The starting design is a nanobody (VHH) that sits against several strands and neighbouring loops of its target, a membrane lipoprotein lipid attachment site-containing protein from Rikenellaceae. All structures and binding changes described here are computational predictions, not experimental observations.

Target sequence: MKKLTLILLAVFALTACRNNQNASDSNECNPSPSKVECKAEGTKFTVKTECPSYFVGTTIWEEVTEENPTGKATPIYYTVNQVDSKTFEVTIKPFTGSKQLYLIFGVDDNANAGVVNVRCTQ

Starting design: QVQLQESGGGLVQAGGSLRLSCAVSGIIFSESTVYWYRQAPGKQRELVAIIFSGGGTAYADSAKGRFTISRDNTKNTVYLQMDNLKPEDTAVYYCNAEFGGAEYWGQGTQVTVSS

Predicted complex (target, then binder):
């Protein structure tokens, strides 16, 4: 039984609570794109969400191999800049090692968050 | 001491349903964020679904429209309802709880979907 990859958790999510009774009939706030490929020199891309949202954080992990049986992740650096209520500019800086990032976007306490899957291959 | 115990896995025919449970003890469950991950043989572990402490949810593309994550704070349990199962859903499913800046993992439960 193989033990798991070290996961480098993102910054703690915003804990502000808001009561929003004006949520749409849909509880979904899907980001677009939902998948991004990222090369080792880094990538810049834009995420748009279906409803006003905020960036919650990331989960990150690296592939476990026979050469890296612990899955210890090397660092990967990124920024997420919100440019309006539904639009985020994401920059993934140059990195080593293959990584899987999940960018998590949330809404106020009455709606669902969405996930962008960022596959970073070297 | 924190414990996460998955249950509800098993063998099911394609098109069938399963409900996974993750019972959590040793933390303030209502303040935790809980994740379901899965890992198929020879593949990377992938996120399936998230449920936040406030009850909001998020789904990976592979789960949208077929899987539903929920929580019961009175039973300290998170559920993953999996409907319309496909052979590619075959994996070990893990729950993972984040609380107070730390994360905790269960041992996993096997789900096998036969064609």
């Amino acid at each position: 039984m193989k033990k798991l990859t070290l996961i480098l958790l993102a910054v703690f999510a915003l804990t502000a609570c808001r009561n929003n009774q004006n949520a749409s009939d849909s509880n979904e706030c899907n980001p677009s794109p939902s998948k991004v490929e990222c090369k080792a020199e880094g990538t810049k891309f834009t995420v748009k969400t279906e409803c006003p949202s905020y960036f919650v954080g990331t989960t990150i992990w690296e592939e476990v191999t026979e050469e890296n049986p612990t899955g210890k992740a090397t660092p990967i650096y990124y920024t997420v800049n919100q440019v309006d209520s539904k639009t985020f500019e994401v920059t993934i800086k140059p990195f080593t090692g293959s990584k899987q990032l999940y960018l998590i976007f949330g809404v106020d306490d009455n709606a669902n968050a969405g996930v962008v899957n960022v596959r970073c291959t070297q | 001491q924190v414990q996460l115990q998955e249950s509800g896995g098993g063998l099911v025919q394609a098109g069938g349903s399963l409900r996974l449970s993750c019972a959590v003890s040793g933390i303030i469950f209502s303040e935790s964020t809980v994740y379901w991950y899965r890992q198929a043989p020879g593949k990377q572990r992938e996120l399936v679904a998230i449920i936040f402490s406030g009850g909001g949810t998020a789904y990976a593309d592979s789960a949208k429209g077929r899987f539903t994550i929920s929580r019961d704070n009175t039973k300290n349990t998170v559920y993953l309802q999996m409907d319309n199962l496909k052979p590619e859903d075959t994996a070990v499913y893990y729950c993972n709880a984040e609380f107070g800046g730390a994360e905790y993992w269960g041992q996993g439960t096997q789900v096998t979907v036969s064609s």

Numbering runs sequentially along each chain, not by an antibody scheme. In the binder's CDR2, Ile50 and Phe52 rest on target Ile104, while Thr57 and Ala58 lie along target Asn112 to Gly114. The framework supplies much of the rest: Leu47 lies against target Tyr102 and Val115, Arg45 meets target Trp61, and Tyr37, Asp61 and Lys64 hydrogen-bond to target Thr59, Ser34 and Asn30, respectively. Each step makes substitutions in the best binder so far, called the incumbent, and is compared with it.

## Step 1: Tyr35, Thr57 and Glu103

Asparagine goes in place of Tyr35, arginine in place of Thr57 and leucine in place of Glu103. Thr57 hydrogen-bonds to target Asn112 and Ala113, while Tyr35 and Glu103 graze target Thr59 and Ile7, respectively. Binding-wise, the variant is predicted to be impaired, and it is dropped. It has no reliable pose, and the effects of the three substitutions cannot be separated.

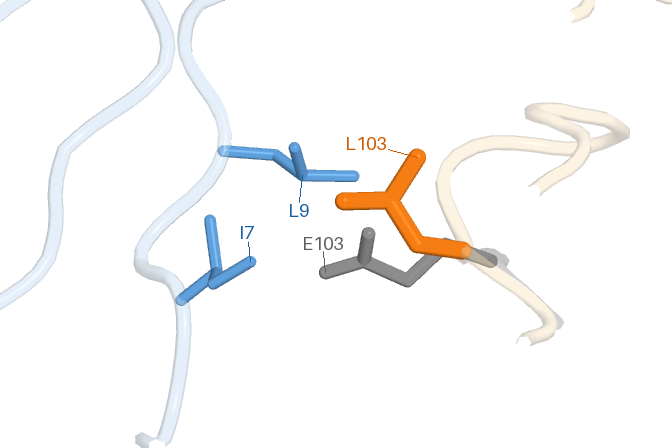
Leucine (new, orange) in place of Glu103 (old, gray), overlaid on the earlier pose near target Ile7 and Leu9 (blue). Dashes in these pictures mark polar contacts in a single prediction; the description keeps to bonds found in a majority of the models.

## Step 2: Val34 and Gly100

Methionine in place of Val34 and aspartate in place of Gly100 alter CDR1 and CDR3 residues that lack lasting target contacts. The pair has a roughly neutral influence on predicted binding, so the incumbent stays. The pose shifts, but neither new side chain engages the target, which may explain the tolerance.

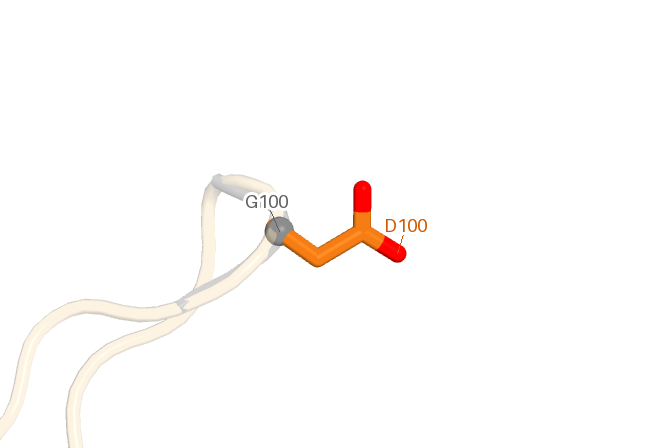
Aspartate in place of Gly100, with the old binder overlaid on the new pose and no target residue near enough to draw.

## Step 3: Val34

Isoleucine in place of Val34 adds a carbon to a side chain with no stable target partner. This renders the binder neither more nor less potent in the prediction, and it is not kept. Although the pose moves, isoleucine also finds no partner, consistent with a site outside the interface.

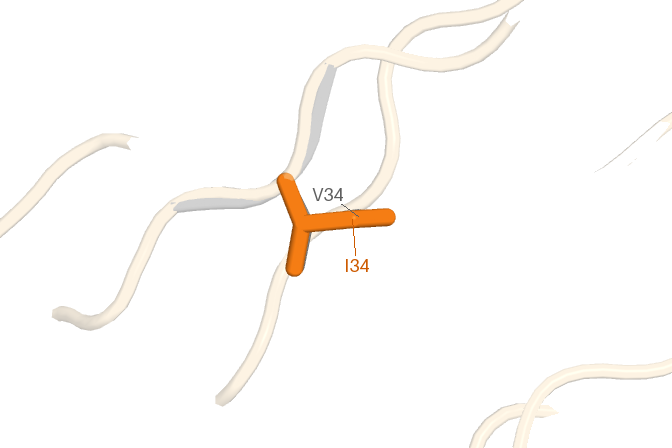
Isoleucine in place of Val34, with the old binder overlaid on the new pose and no target residue within drawing range.

## Step 4: Gly56, Thr57 and Glu103

This step puts glutamate in place of Gly56, serine in place of Thr57 and asparagine in place of Glu103. Gly56 skims target Ala111 and Asn112, Thr57 bonds to target Asn112 and Ala113, and Glu103 brushes target Ile7. The computed effect on binding is detrimental, and the incumbent stands. No dependable pose emerges. Glutamate might crowd the target loop, but the other substitutions could equally be responsible.

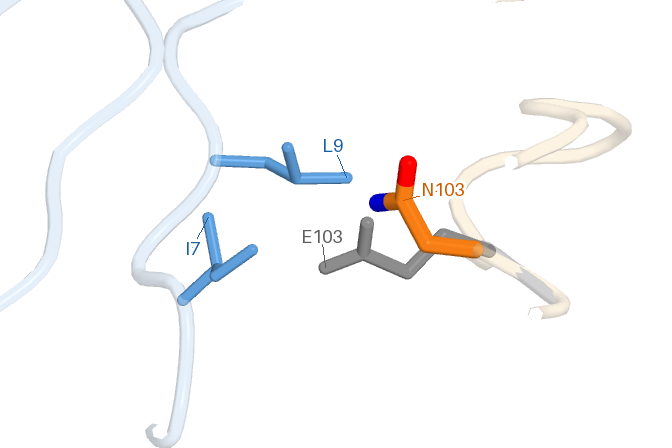
Asparagine in place of Glu103, overlaid on the earlier pose near target Ile7 and Leu9.

## Step 5: Glu103

Tryptophan in place of Glu103 exchanges an acid at the edge of target Ile7 for a large aromatic ring. Evaluated for predicted binding, it is called unfavorable and set aside. The variant cannot be placed with confidence, so contacts offer no explanation.

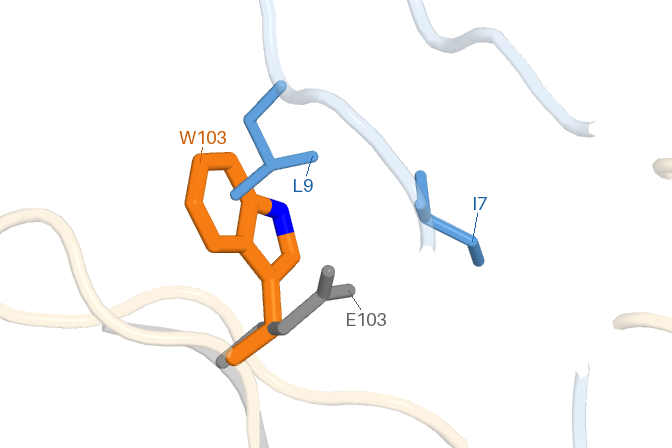
Tryptophan in place of Glu103, overlaid on the earlier pose near target Ile7 and Leu9.

## Step 6: Ile50

Tyrosine goes in place of Ile50, which sits against target Ile104. The variant loses predicted affinity and is discarded. Its pose is uncertain, but a longer ring with a polar tip plausibly fits poorly where two aliphatic side chains meet.

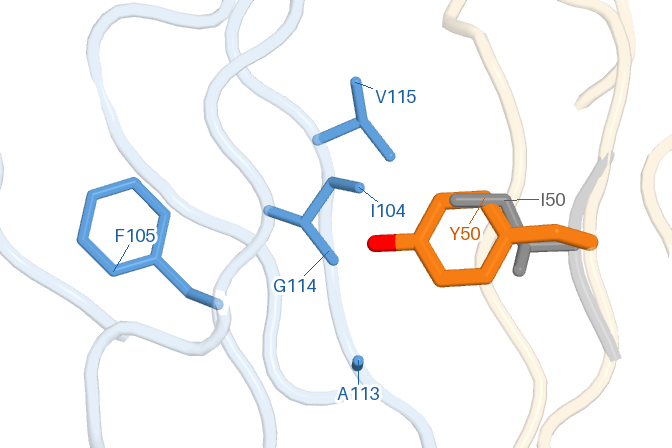
Tyrosine in place of Ile50, overlaid on the earlier pose near target Ile104, Ala113 and Val115.

## Step 7: Thr57, Ala102 and Glu103

The substitutions are tryptophan in place of Thr57, valine in place of Ala102 and aspartate in place of Glu103. Thr57 bonds to target Asn112 and Ala113, Ala102 has no regular partner, and Glu103 grazes target Ile7. Binding-wise, the variant is predicted to be improved, and it becomes the incumbent.

In a shifted pose, Trp57 keeps the backbone bond to target Ala113 and trades the hydrogen bonds with target Asn112 for packing against that residue and target Ala23. Val102 makes no lasting contact. Asp103 now lies against target Trp61, which also gains a hydrogen bond from binder Tyr37. Fuller engagement of that tryptophan may account for the gain, though no single substitution can be credited.

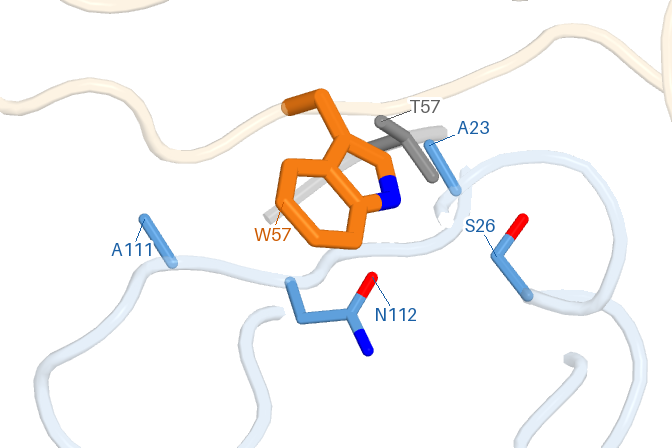
Tryptophan in place of Thr57, with target Ala23, Ser26, Ala111 and Asn112.

## Step 8: Asn96 and Asp103

Tryptophan goes in place of both Asn96, which just reaches target Trp61, and Asp103, which rests on it. These substitutions within the binding region strongly disfavor modelled binding and are dropped. No credible pose results, perhaps because two large rings overfill the space around target Trp61.

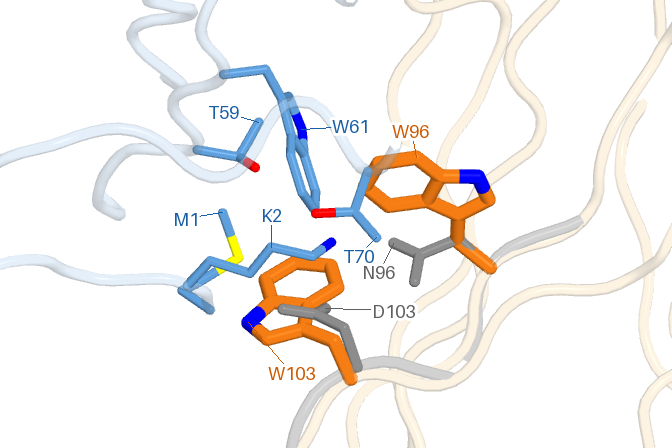
Tryptophans in place of Asn96 and Asp103, overlaid on the earlier pose near target Thr59, Trp61 and Thr70.

## Step 9: Tyr35 and Ala58

Alanine in place of Tyr35 removes a ring that now rests on target Thr59, and lysine in place of Ala58 lengthens a side chain against target Ala113. Together they render the binder far less potent in the prediction, and neither is kept. The pose is unresolved. Lost packing, a charge forced against a nonpolar patch, or both could be the cause.

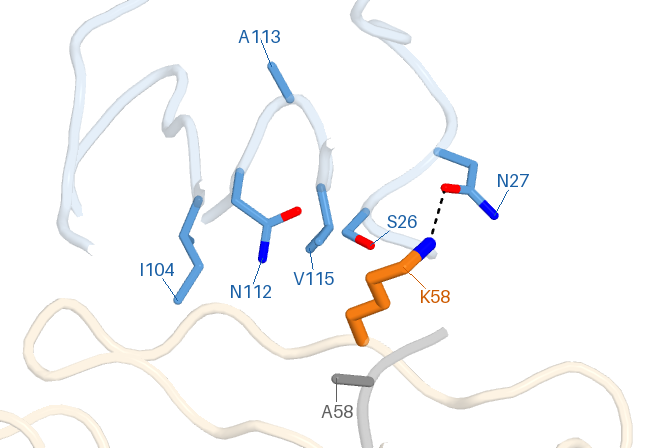
Lysine in place of Ala58, with target Ile104, Asn112, Ala113 and Val115.

## Step 10: Gly100

Aspartate in place of Gly100 is now tried alone, at a position still without a steady target contact. Its computed effect on binding is about neutral, leaving the incumbent as it is. The aspartate finds no partner either and probably faces solvent.

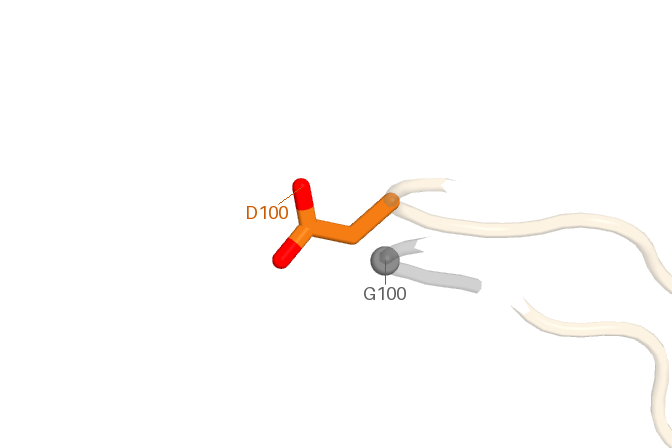
Aspartate in place of Gly100, with no target residue close enough to show.

## Step 11: Tyr35 and Gly56

Methionine goes in place of Tyr35, which leans on target Thr59, and threonine in place of Gly56, which skims target Asn110 and Ala111. The call on predicted binding is strongly unfavorable, and the variant is rejected. It has no trustworthy pose. Methionine may be a poor stand-in for the ring, or a branched residue may strain the glycine's turn.

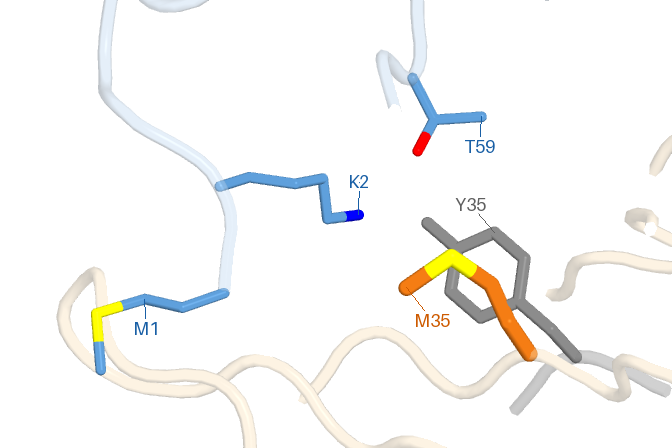
Methionine in place of Tyr35, with target Met1, Lys2 and Thr59.

## Step 12: Asn96

Serine in place of Asn96 shortens a side chain in marginal contact with target Trp61. The variant loses modelled affinity, so asparagine stays. Serine makes no stable contact, the pose shifts, and binder Asp103 no longer rests on target Trp61. Asn96 may therefore help to position CDR3.

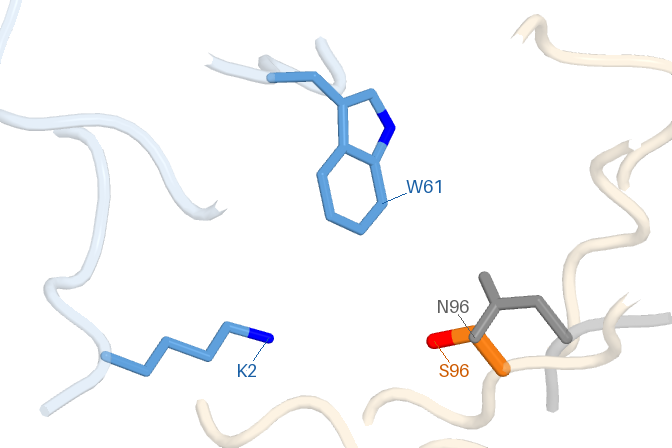
Serine in place of Asn96, with target Lys2 and Trp61.

## Step 13: Trp57 and Glu98

Threonine returns in place of Trp57, along with asparagine in place of Glu98. Trp57 lies against target Ala23 and Asn112 and bonds to the backbone of target Ala113, whereas Glu98 has no lasting partner. Binding-wise, the variant is improved in the prediction and takes over as incumbent.

The pose shifts, and Thr57 regains a hydrogen bond to target Asn112 while keeping the backbone bond. Asn98 has no steady contact. Either the restored bond or the removed charge could be helping, and tryptophan at position 57 is evidently dispensable.

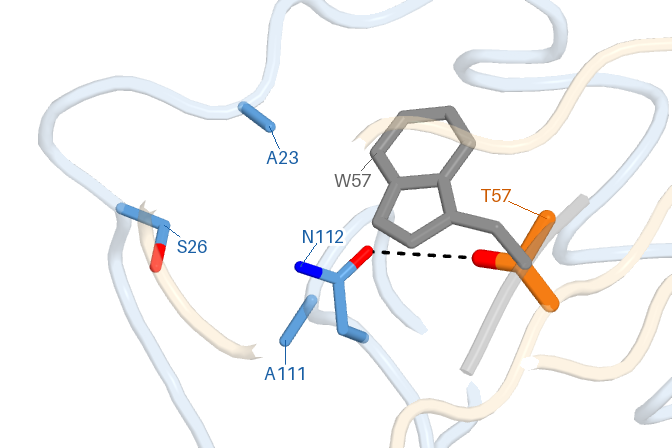
Threonine in place of Trp57, with target Ala23, Ser26, Ala111 and Asn112.

## Step 14: Tyr59 and Asp103

Tryptophan goes in place of Tyr59, which brushes target Ala113 and Val115, and alanine in place of Asp103, which meets target Trp61. This pair within the binding region strongly disfavors predicted binding and is not retained. No reliable pose is found. Alanine may be too short to reach target Trp61, or the larger ring may disturb CDR2.

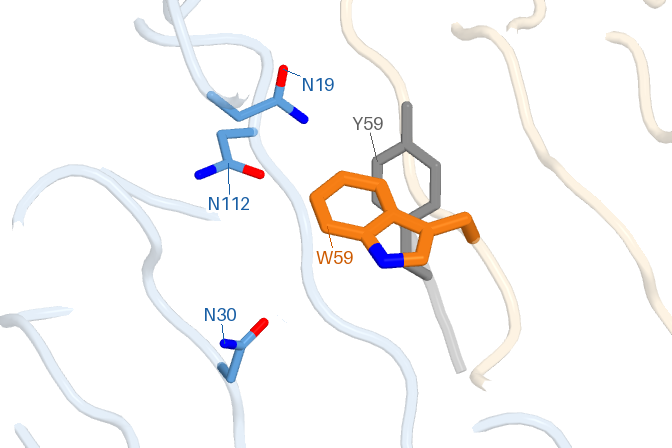
Tryptophan in place of Tyr59, with target Asn19, Asn30 and Asn112.

## Step 15: Ser53

Lysine in place of Ser53 adds a positive charge at a CDR2 site with no persistent target contact. It renders the binder more potent in the prediction and joins the incumbent. The pose shifts, but lysine has no steady partner either, so its contacts do not explain the gain.

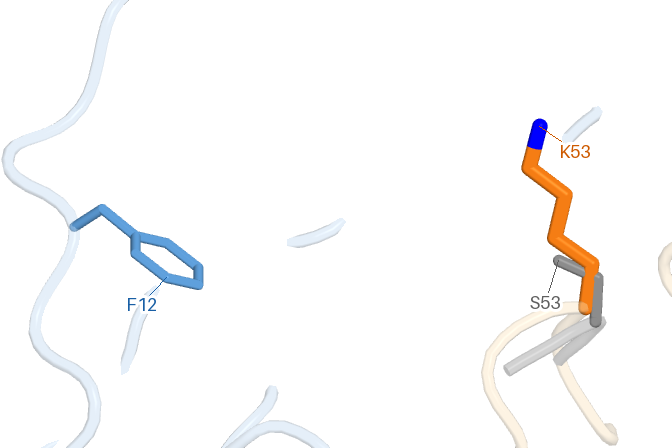
Lysine in place of Ser53, with target Phe12.

## Step 16: Phe52, Gly54 and Tyr59

This step puts tyrosine in place of Phe52, asparagine in place of Gly54 and tryptophan in place of Tyr59. Phe52 rests on target Val56 and Ile104, Gly54 grazes target Asp109 and Asn110, and Tyr59 skims target Asn112, Ala113 and Val115. The computed effect on binding is severely detrimental, and the incumbent holds.

Trp59 forms backbone bonds with target Ala113 and Val115, but Tyr52 only just reaches its former partners and Asn54 has none. Binder Thr57 loses its hydrogen bond to target Asn112, binder Arg45 leaves target Val64, and binder Asp61 touches target Ser34 without bonding. These scattered losses seem to outweigh the new bonds.

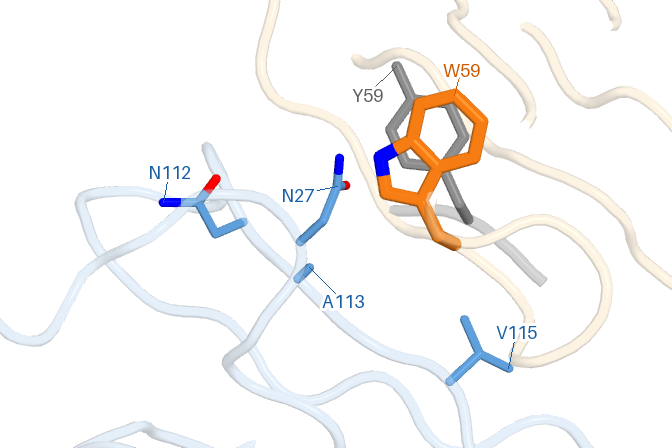
Tryptophan in place of Tyr59, with target Asn27, Asn112, Ala113 and Val115.

## Step 17: Asp103

Glutamate in place of Asp103 restores the starting residue at a site now lying against target Trp61. Evaluated for predicted binding, it is called strongly unfavorable, and aspartate stays. No dependable pose emerges. Because the charge is unchanged, the extra length is the likely problem, which suggests that aspartate contributes to the gain in step 7.

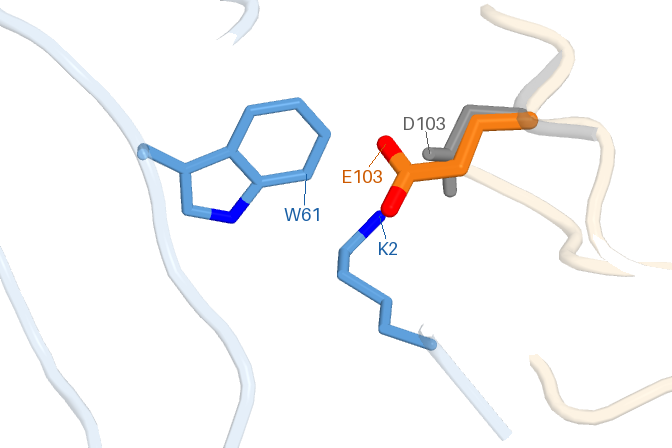
Glutamate in place of Asp103, overlaid on the earlier pose near target Lys2 and Trp61.

## Step 18: Phe99 and Gly100

Leucine in place of Phe99 and aspartate in place of Gly100 change two CDR3 residues without stable target contacts. The variant gains predicted affinity and becomes the incumbent. Neither new residue engages the target, leaving the gain unexplained by contacts. The neutral result for aspartate in step 10 points toward leucine, but the background differs and leucine is not tested alone.

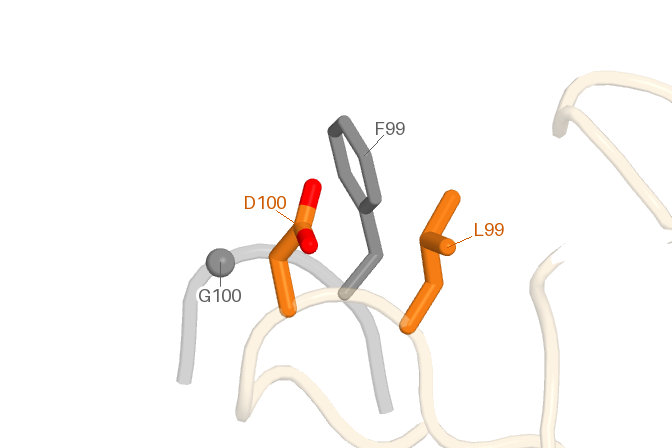
Leucine in place of Phe99 and aspartate in place of Gly100, with no target residue near enough to draw.

## Step 19: Gly54 and Asp103

Asparagine goes in place of Gly54, which brushes target Asp109 and Asn110, and tryptophan in place of Asp103, which rests on target Trp61. Binding-wise, the variant is predicted to be badly impaired, and it is dropped. Its pose is uncertain. Excess bulk at position 103 would fit steps 5, 8 and 17, although losing the glycine may also matter.

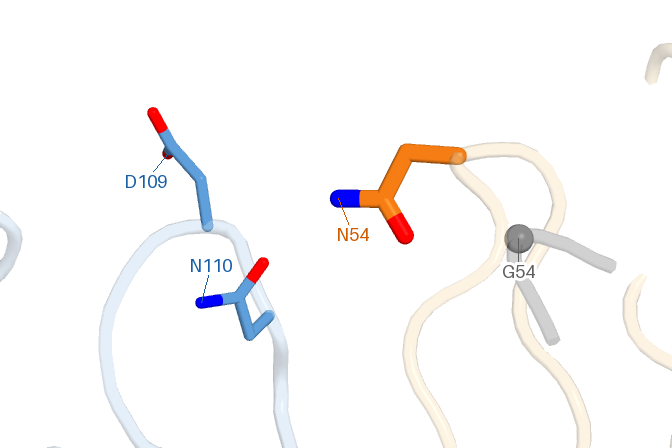
Asparagine in place of Gly54, with target Asp109 and Asn110.

## The final design

The best design overall comes from step 18, and its predicted binding is far better than that of the start. It carries Lys53, Asn98, Leu99, Asp100, Val102 and Asp103, with the original Thr57 restored, and its interface is modelled with confidence.

Final sequence: QVQLQESGGGLVQAGGSLRLSCAVSGIIFSESTVYWYRQAPGKQRELVAIIFKGGGTAYADSAKGRFTISRDNTKNTVYLQMDNLKPEDTAVYYCNANLDGVDYWGQGTQVTVSS

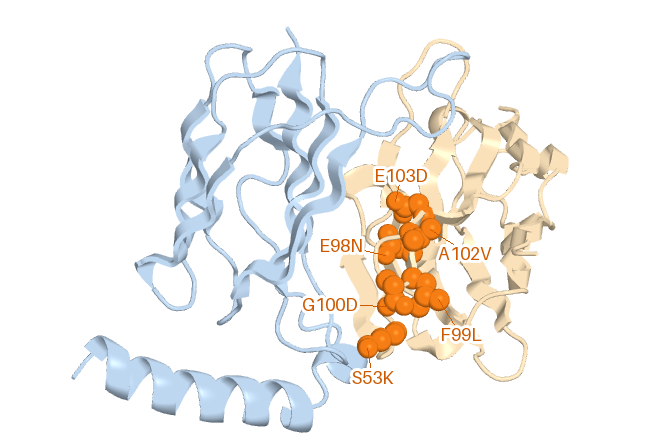
The final complex, with the target pale blue, the binder pale orange and side chains that differ from the start as orange spheres.

## What the target wants

The predictions favor a binder that surrounds target Trp61, here with Tyr37, Asp103 and Trp105, while binder Tyr35 hydrogen-bonds to nearby target Thr59. The clearest preference is for the short aspartate at binder position 103, apparently supported by Asn96.

They also favor nonpolar side chains over target Ile104, Ala113 and Val115, supplied by binder Leu47, Ile50, Phe52 and the small Ala58. Alongside, binder Gly56 and Thr57 form backbone bonds with target Asp109 and Ala113, and the threonine also bonds to target Asn112. The polar framework residues Gln44, Arg45, Asp61 and Lys64 complete the rim, though no step varies them.

The predictions argue against glutamate or tryptophan at binder position 103, tyrosine at 50 and serine at 96. Replacing Tyr35, Phe52, Gly54, Gly56, Ala58 or Tyr59 also accompanies weaker predicted binding, but these are changed only in combinations. The room for variation lies at positions without steady contacts, such as 53 and 98 to 100, where substitutions can improve computed binding without adding a direct interaction of their own.